Mutating a nanobody against a ubiquinol-cytochrome c chaperone

Target, the ubiquinol-cytochrome c chaperone of Methylovirgula sp. 4M-Z18: MLSLFRTSANKHVIDRLHGEIMAAARNPALYLDCGAFDTFEGRFEIFTLHAALVLRRLSRLPSPGPEMAQDLSDAVARHFDIMLREFGYADVSVAKRMKKLTGAFLGRARAYDEALGAADMKVLEETIGRNALAGQGPAAPLTAYIRRYNAMIEASPIEVFSTGPLPSVAV

Starting nanobody, numbered sequentially along the chain: QVQLVESGGGLVQPGGSLRLSCAASRSLSFAYVVGWYRQAPGKERESVASHNFIGPTKYADSVKGRFTISRDNAKNTVYLQMNSLKPEDTAVYYCTTEHLLVPLSSWGQGTQVTVSS

Predicted structure:
Amino acid sequence: MLSLFRTSANKHVIDRLHGEIMAAARNPALYLDCGAFDTFEGRFEIFTLHAALVLRRLSRLPSPGPEMAQDLSDAVARHFDIMLREFGYADVSVAKRMKKLTGAFLGRARAYDEALGAADMKVLEETIGRNALAGQGPAAPLTAYIRRYNAMIEASPIEVFSTGPLPSVAV
Amino acid sequence: QVQLVESGGGLVQPGGSLRLSCAASRSLSFAYVVGWYRQAPGKERESVASHNFIGPTKYADSVKGRFTISRDNAKNTVYLQMNSLKPEDTAVYYCTTEHLLVPLSSWGQGTQVTVSS
Repeated sequence: MLSLFRTSANKHVIDRLHGEIMAAARNPALYLDCGAFDTFEGRFEIFTLHAALVLRRLSRLPSPGPEMAQDLSDAVARHFDIMLREFGYADVSVAKRMKKLTGAFLGRARAYDEALGAADMKVLEETIGRNALAGQGPAAPLTAYIRRYNAMIEASPIEVFSTGPLPSVAV
Repeated sequence: QVQLVESGGGLVQPGGSLRLSCAASRSLSFAYVVGWYRQAPGKERESVASHNFIGPTKYADSVKGRFTISRDNAKNTVYLQMNSLKPEDTAVYYCTTEHLLVPLSSWGQGTQVTVSS
């Protein structure tokens, strides 16, 4: 019984953190100035960029960072279900599309983690250009923003994630 | 962390069947790999089966065709159906989860399966 109250408190923290990630990913400047596409697919890619970086940071922090990352990944899955239903896909197709989106998210998270670890600074730009911009247009503006966002994420102690808010990052 | 509790173990004759259940303390999203390991007395722990929602289900060669892993996400439960049991299947069976993005894994306390005449 008492553990249920701790679970509820963690849920409120995660819901706020997820909302802050969503707010950053919805910044119109990413679409106006960085080449992001304002389509279902484009919005998925921009959200995925932000969420993958936060998950990466949390998973590398001491406990309870990895536990928060685990809970945030569940919130991401719930978010994808909502996105599909609001877009208007029928219930019968949502399960198949959820599997596809979840697989894409996991693949993107691995690709961005590998690119951030690469010694060549161009690897991240190439990865963002291919994945987030569909190989269309210059990736340098979005990449510069993502590096600033990641720098903010990496400088943030666990308390920033658990109490908020995440600092704003200029586009 | 995911907390896992196995049940369904017991004593069974050769050729018999058992169904192991593993209750998870939380919903398991698509990012989890679920699995079963076993450890016989005096032997190393070995993988028996694993289920990746977005990838292939895998089985140890020694159990292929006899064991089936499944999960029921509505009940937060993982199952191992064990058919045509043999004495060499005698072991403690552990339910496991691994998250594909986060370096966290969880193990249950184990449930004993004994196959003997």

Every structure and binding effect here is computed rather than measured.

1. Q: What do F53E and I54V do in CDR2 of the starting design?

A: The pair comes out ahead in the prediction and becomes the reference, the design that further mutations build on. Phe53 rests against the target's Lys99, which Glu53 only grazes despite its opposite charge. The smaller Val54 keeps isoleucine's contacts with target Gly103 and Leu106 and adds target Thr102. It may fit this helix more snugly, but neither mutation is tested alone.

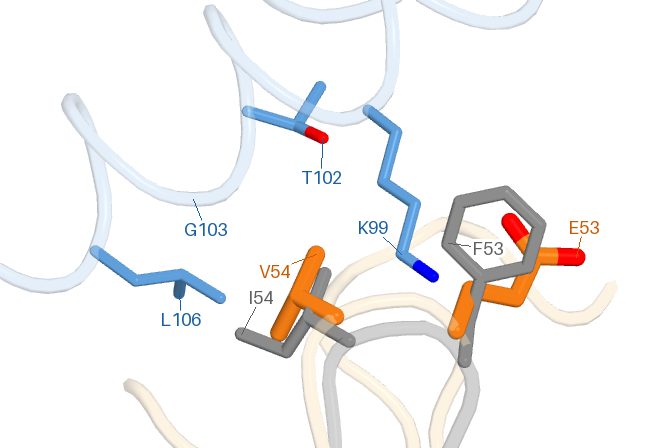
I54V and F53E near target Lys99, Thr102, Gly103 and Leu106, with old side chains gray, new ones orange and target residues blue. Each close-up shows one of several predicted models, with close polar atoms joined by dashes; the discussion ignores those that don't recur across predictions.

2. Q: How does L101M fare in CDR3?

A: It falls behind in the prediction and is dropped. In the reference, Leu101 touches target Leu106. Met101 also reaches Leu55 and Phe105, and its backbone hydrogen-bonds to the target's Ser59. These gains leave the result unexplained, though holding a flexible methionine still may carry a cost.

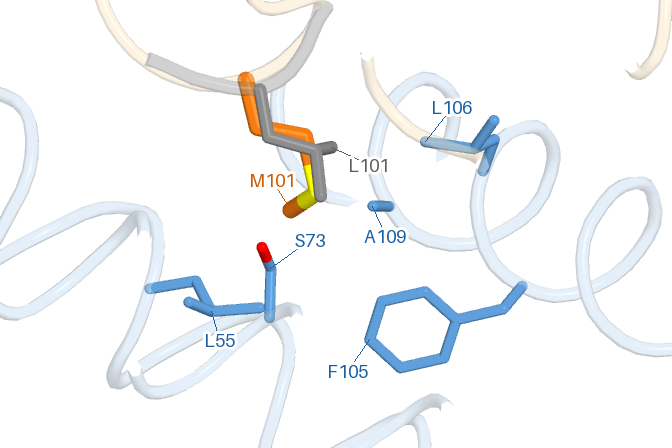
L101M beside target Leu55, Phe105 and Leu106.

3. Q: What follows from F30D in CDR1 with L104V in CDR3?

A: The variant comes out far behind in the prediction and is discarded. Phe30 lies against target Ala77, Thr102, Phe105 and Leu106, and Leu104 against Pro66 and Gln70. After the mutations, no reliable binding position emerges. A charged aspartate probably suits the ring's largely nonpolar site poorly, although the shorter Val104 may contribute.

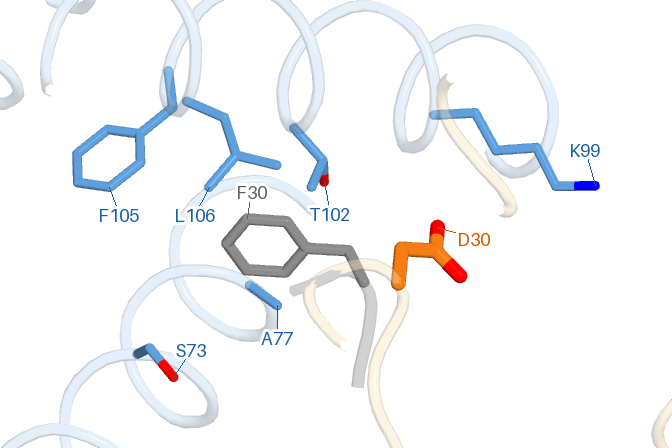
F30D with target Ala77, Thr102, Phe105 and Leu106.

4. Q: And L101I with P103R, both in CDR3?

A: The prediction puts them ahead, and both are kept. Ile101 extends leucine's contact with target Leu106 to Leu55 and Phe105. Arg103 gives up proline's contact with target Ser59 and sits near the like-charged Arg110, while the binder's Leu104 loosens from Gln70. The branched, nonpolar isoleucine is a plausible source of the gain, but it is not isolated here.

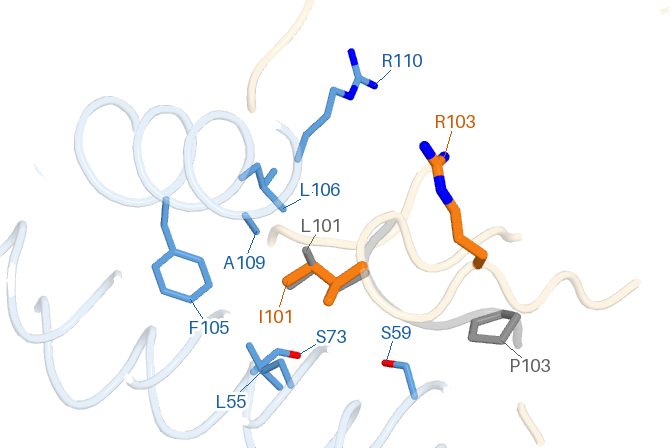
L101I and P103R among target Leu55, Ser59, Phe105, Leu106 and Arg110.

5. Q: Where do R26S in CDR1 and L104W in CDR3 leave the design?

A: Behind in the prediction, so the reference stands. Arg26 forms salt bridges with target Asp71 and Asp74, whereas Ser26 has no lasting contact. Trp104 settles against target Pro66 and Glu67, where leucine only brushed Pro66 and Gln70. Meanwhile the binder's Ile101 loses Phe105 and its Val102 loses Ala69. The added packing apparently cannot offset these losses.

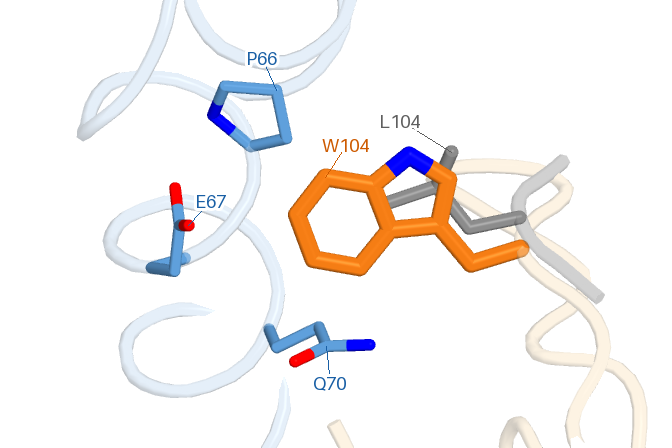
L104W beside target Pro66, Glu67 and Gln70.

6. Q: What does I101V do alone?

A: It comes out behind in the prediction, and isoleucine stays. Ile101 spans target Leu55, Phe105 and Leu106, but Val101 retains only Leu55. One carbon shorter, valine seems too small to bridge this hydrophobic patch.

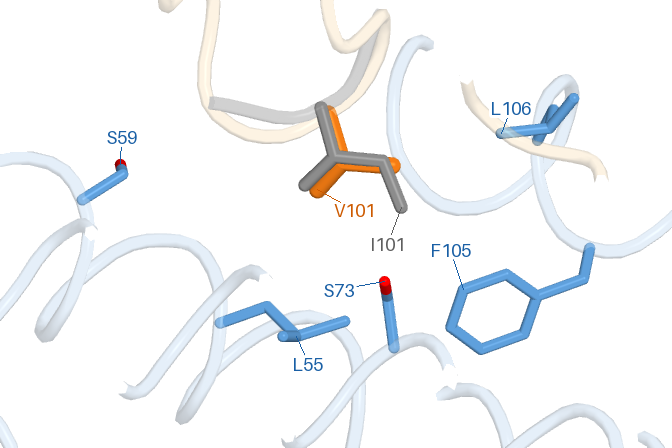
I101V with target Leu55, Phe105 and Leu106.

7. Q: How do E53L in CDR2 and V102T in CDR3 compare with the reference?

A: They come out about level in the prediction and are not adopted. Leu53, like glutamate, hardly reaches target Lys99, suggesting that charge matters little there. Val102 touches target Ser59, Pro66, Ala69 and Gln70, while the similarly shaped but more polar threonine keeps only Ser59. That loss has no evident net cost.

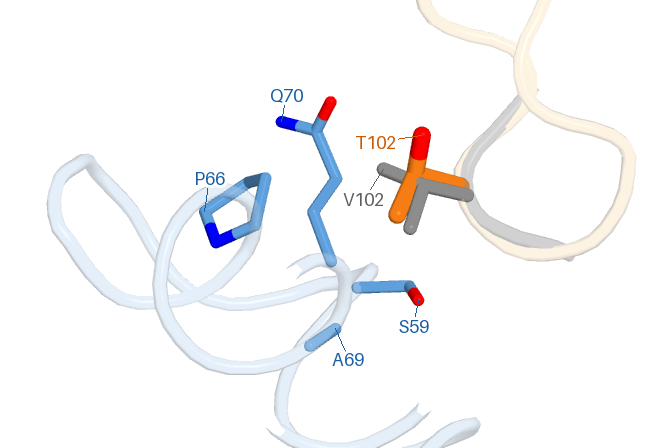
V102T near target Ser59, Pro66, Ala69 and Gln70.

8. Q: What happens with E53W and I101H?

A: The prediction leaves this pair far behind, and neither is retained. The binder has no dependable placement, so Glu53's glancing contact with target Lys99 and Ile101's packing on Leu55, Phe105 and Leu106 have no clear successors. A polar histidine ring may be ill suited to that greasy patch, though the bulky tryptophan could also interfere.

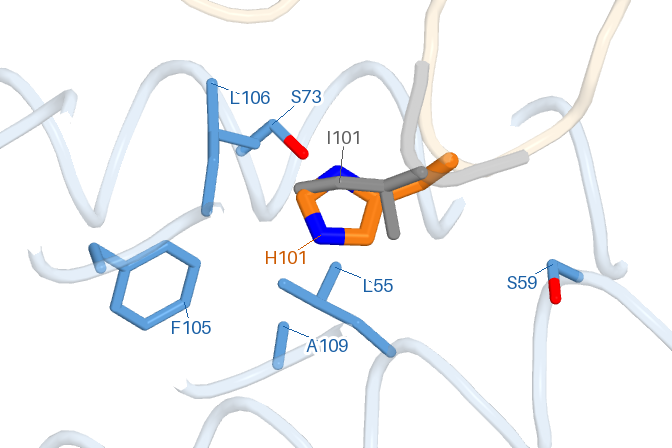
I101H with target Leu55, Phe105 and Leu106.

9. Q: What about N52S in CDR2, together with V102T and L104R?

A: This combination comes out ahead in the prediction and forms the new reference. Neither Asn52 nor Ser52 holds a steady contact with the target. The binder's Thr102 again keeps only Ser59, and its Ile101 loses Phe105. Arg104 leans on target Pro66, which leucine merely skimmed. A positive charge could suit the vicinity of target Glu67, but no salt bridge appears, and the contacts do not clearly explain the gain.

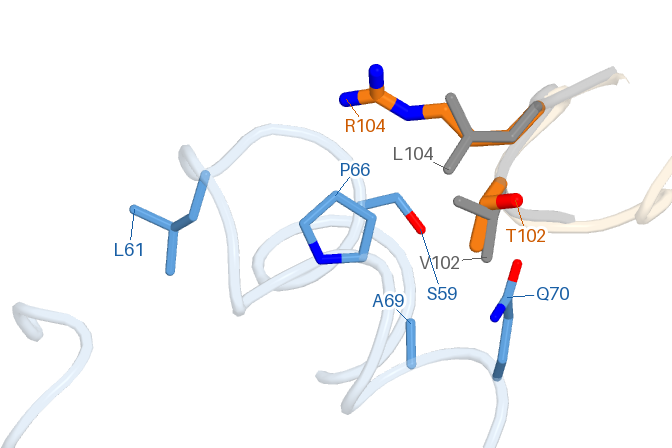
V102T and L104R near target Ser59, Pro66, Ala69 and Gln70.

10. Q: What is the effect of R26P and Y32F in CDR1?

A: They land far behind in the prediction and are set aside. Proline cannot reproduce Arg26's salt bridges to target Asp71 and Asp74, and phenylalanine lacks the hydroxyl with which Tyr32 can hydrogen-bond to target Gln70. Proline may also distort the loop. The modelled complex is too uncertain to show which matters most.

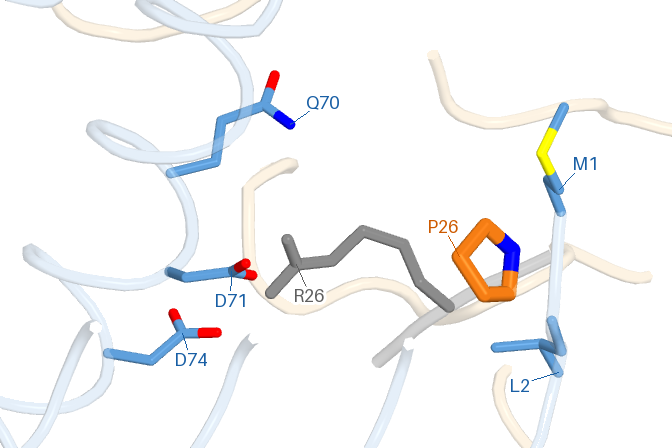
R26P, with the variant laid onto the earlier design's pose, near target Asp71 and Asp74.

11. Q: How does the design respond to F30N and Y32Q?

A: It comes out far behind in the prediction, leaving the reference unchanged. Phe30 covers target Ser73, Ala77, Thr102, Phe105 and Leu106, and Tyr32 hydrogen-bonds to Gln70. With smaller polar amides replacing both rings, no trustworthy arrangement is found, perhaps because too much packing surface is gone.

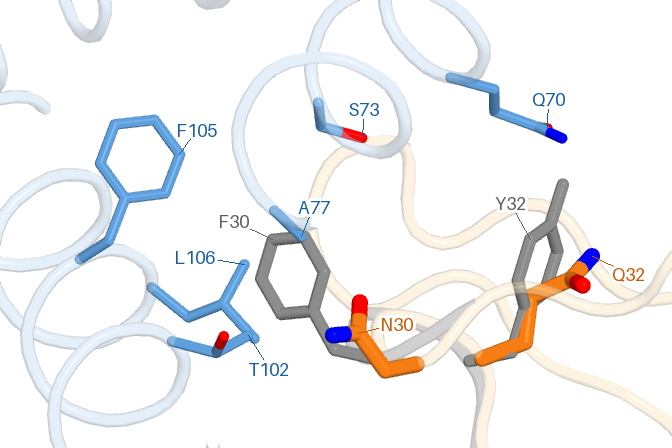
F30N and Y32Q with target Gln70, Ser73, Ala77, Thr102, Phe105 and Leu106.

12. Q: What does Y32W do by itself?

A: Tryptophan comes out ahead in the prediction and joins the reference. It trades tyrosine's hydrogen bond to target Gln70 for packing against the same residue. The binder's Thr102 now hydrogen-bonds to Gln70 and touches Pro66. The broader ring seems to help both directly and by letting CDR3 settle against this helix.

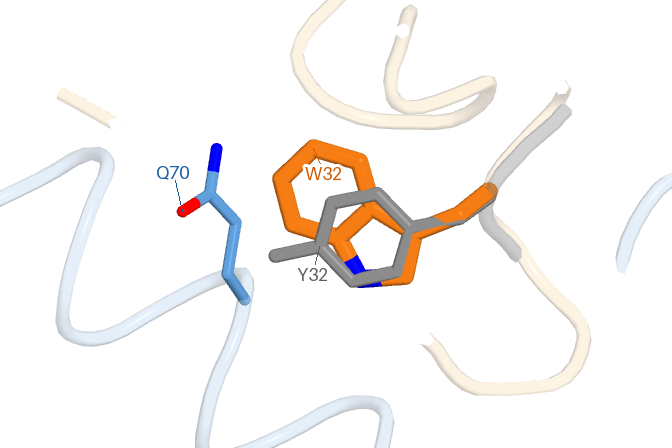
Y32W beside target Gln70.

13. Q: What comes of R26Y in CDR1 with T102P and R103Q in CDR3?

A: In the prediction they finish far behind, and none is carried forward. The variant has no convincing placement. Tyrosine lacks Arg26's charge for target Asp71 and Asp74, and proline lacks the hydroxyl of the binder's Thr102, which bonds to Gln70 and packs on Ser59 and Pro66. Any relief from removing Arg103's charge near target Arg110 is hidden.

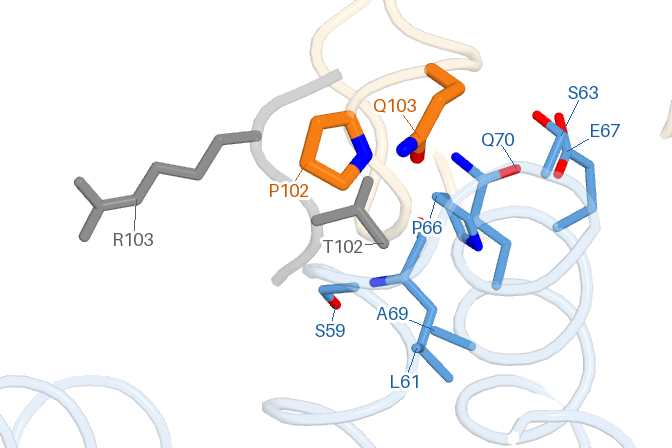
T102P and R103Q, with the variant laid onto the earlier design's pose, near target Ser59, Pro66 and Gln70.

14. Q: How do the CDR1 neighbors F30N and A31R fare?

A: They come out far behind in the prediction and are not kept. Ala31 scarcely touches target Ser73 and Leu106, while Arg31 packs on Ser73 and Asp74 and forms a salt bridge with the latter. However, Asn30 retains only target Thr102 from phenylalanine's broad footprint. The binder also loses the hydrogen bonds from its Ser29 to Asp74 and its Thr102 to Gln70, along with Val54's contact with Leu106. The new salt bridge appears too little compensation.

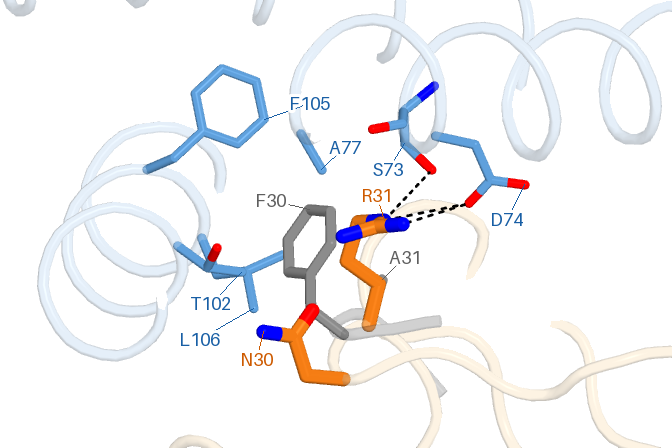
F30N and A31R with target Ser73, Asp74, Ala77, Thr102, Phe105 and Leu106.

15. Q: What results from I101V with R104G?

A: The prediction places them far behind, and the reference holds. Ile101 packs on target Leu55 and Leu106, and Arg104 on Pro66, but the variant's position cannot be resolved with confidence. Valine already trailed in step 6, and glycine may compound that by removing a side chain and loosening CDR3.

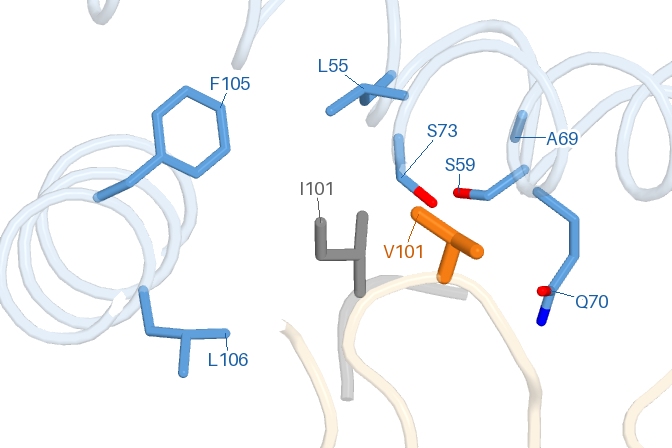
I101V with target Leu55, Phe105 and Leu106.

The best design overall comes from step 12. It carries Y32W, N52S, F53E, I54V, L101I, V102T, P103R and L104R, and comes out far ahead of the start in the prediction, with a confidently modelled interface.

Final sequence: QVQLVESGGGLVQPGGSLRLSCAASRSLSFAWVVGWYRQAPGKERESVASHSEVGPTKYADSVKGRFTISRDNAKNTVYLQMNSLKPEDTAVYYCTTEHLITRRSSWGQGTQVTVSS

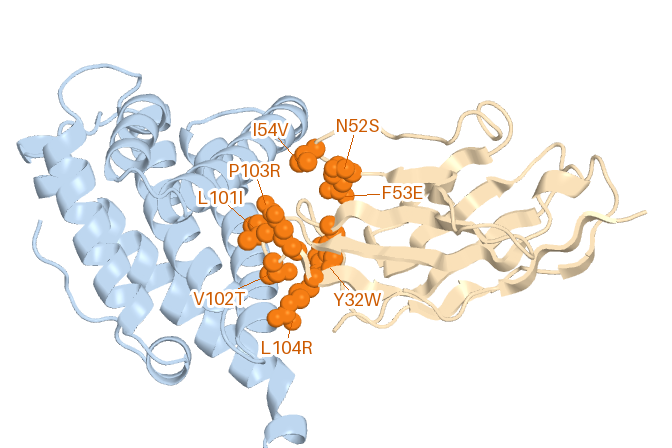
The whole final complex, with the target pale blue, the binder pale orange and side chains that differ from the start as orange spheres.

Q: What does this target want from a binder?

A: The predictions favor nonpolar side chains around target Leu106, supplied by the binder's Phe30, Val54, Leu100 and Ile101. They favor a positive charge at binder position 26 facing target Asp71 and Asp74, with Ser29 hydrogen-bonding to Asp74. Around target Gln70, they favor a broad ring at binder position 32, supported by the binder's His99, which bonds to Ser73, and its Thr102, which bonds to Gln70. Binder position 53 looks more tolerant, and Arg103 is accepted despite the nearby like charge.

The predictions disfavor methionine or valine at position 101. Variants that put a small polar residue at position 30 or replace Arg26 all trail too, though always with other mutations present. Extra contacts alone do not ensure better predicted binding, especially when they come at the expense of these anchors.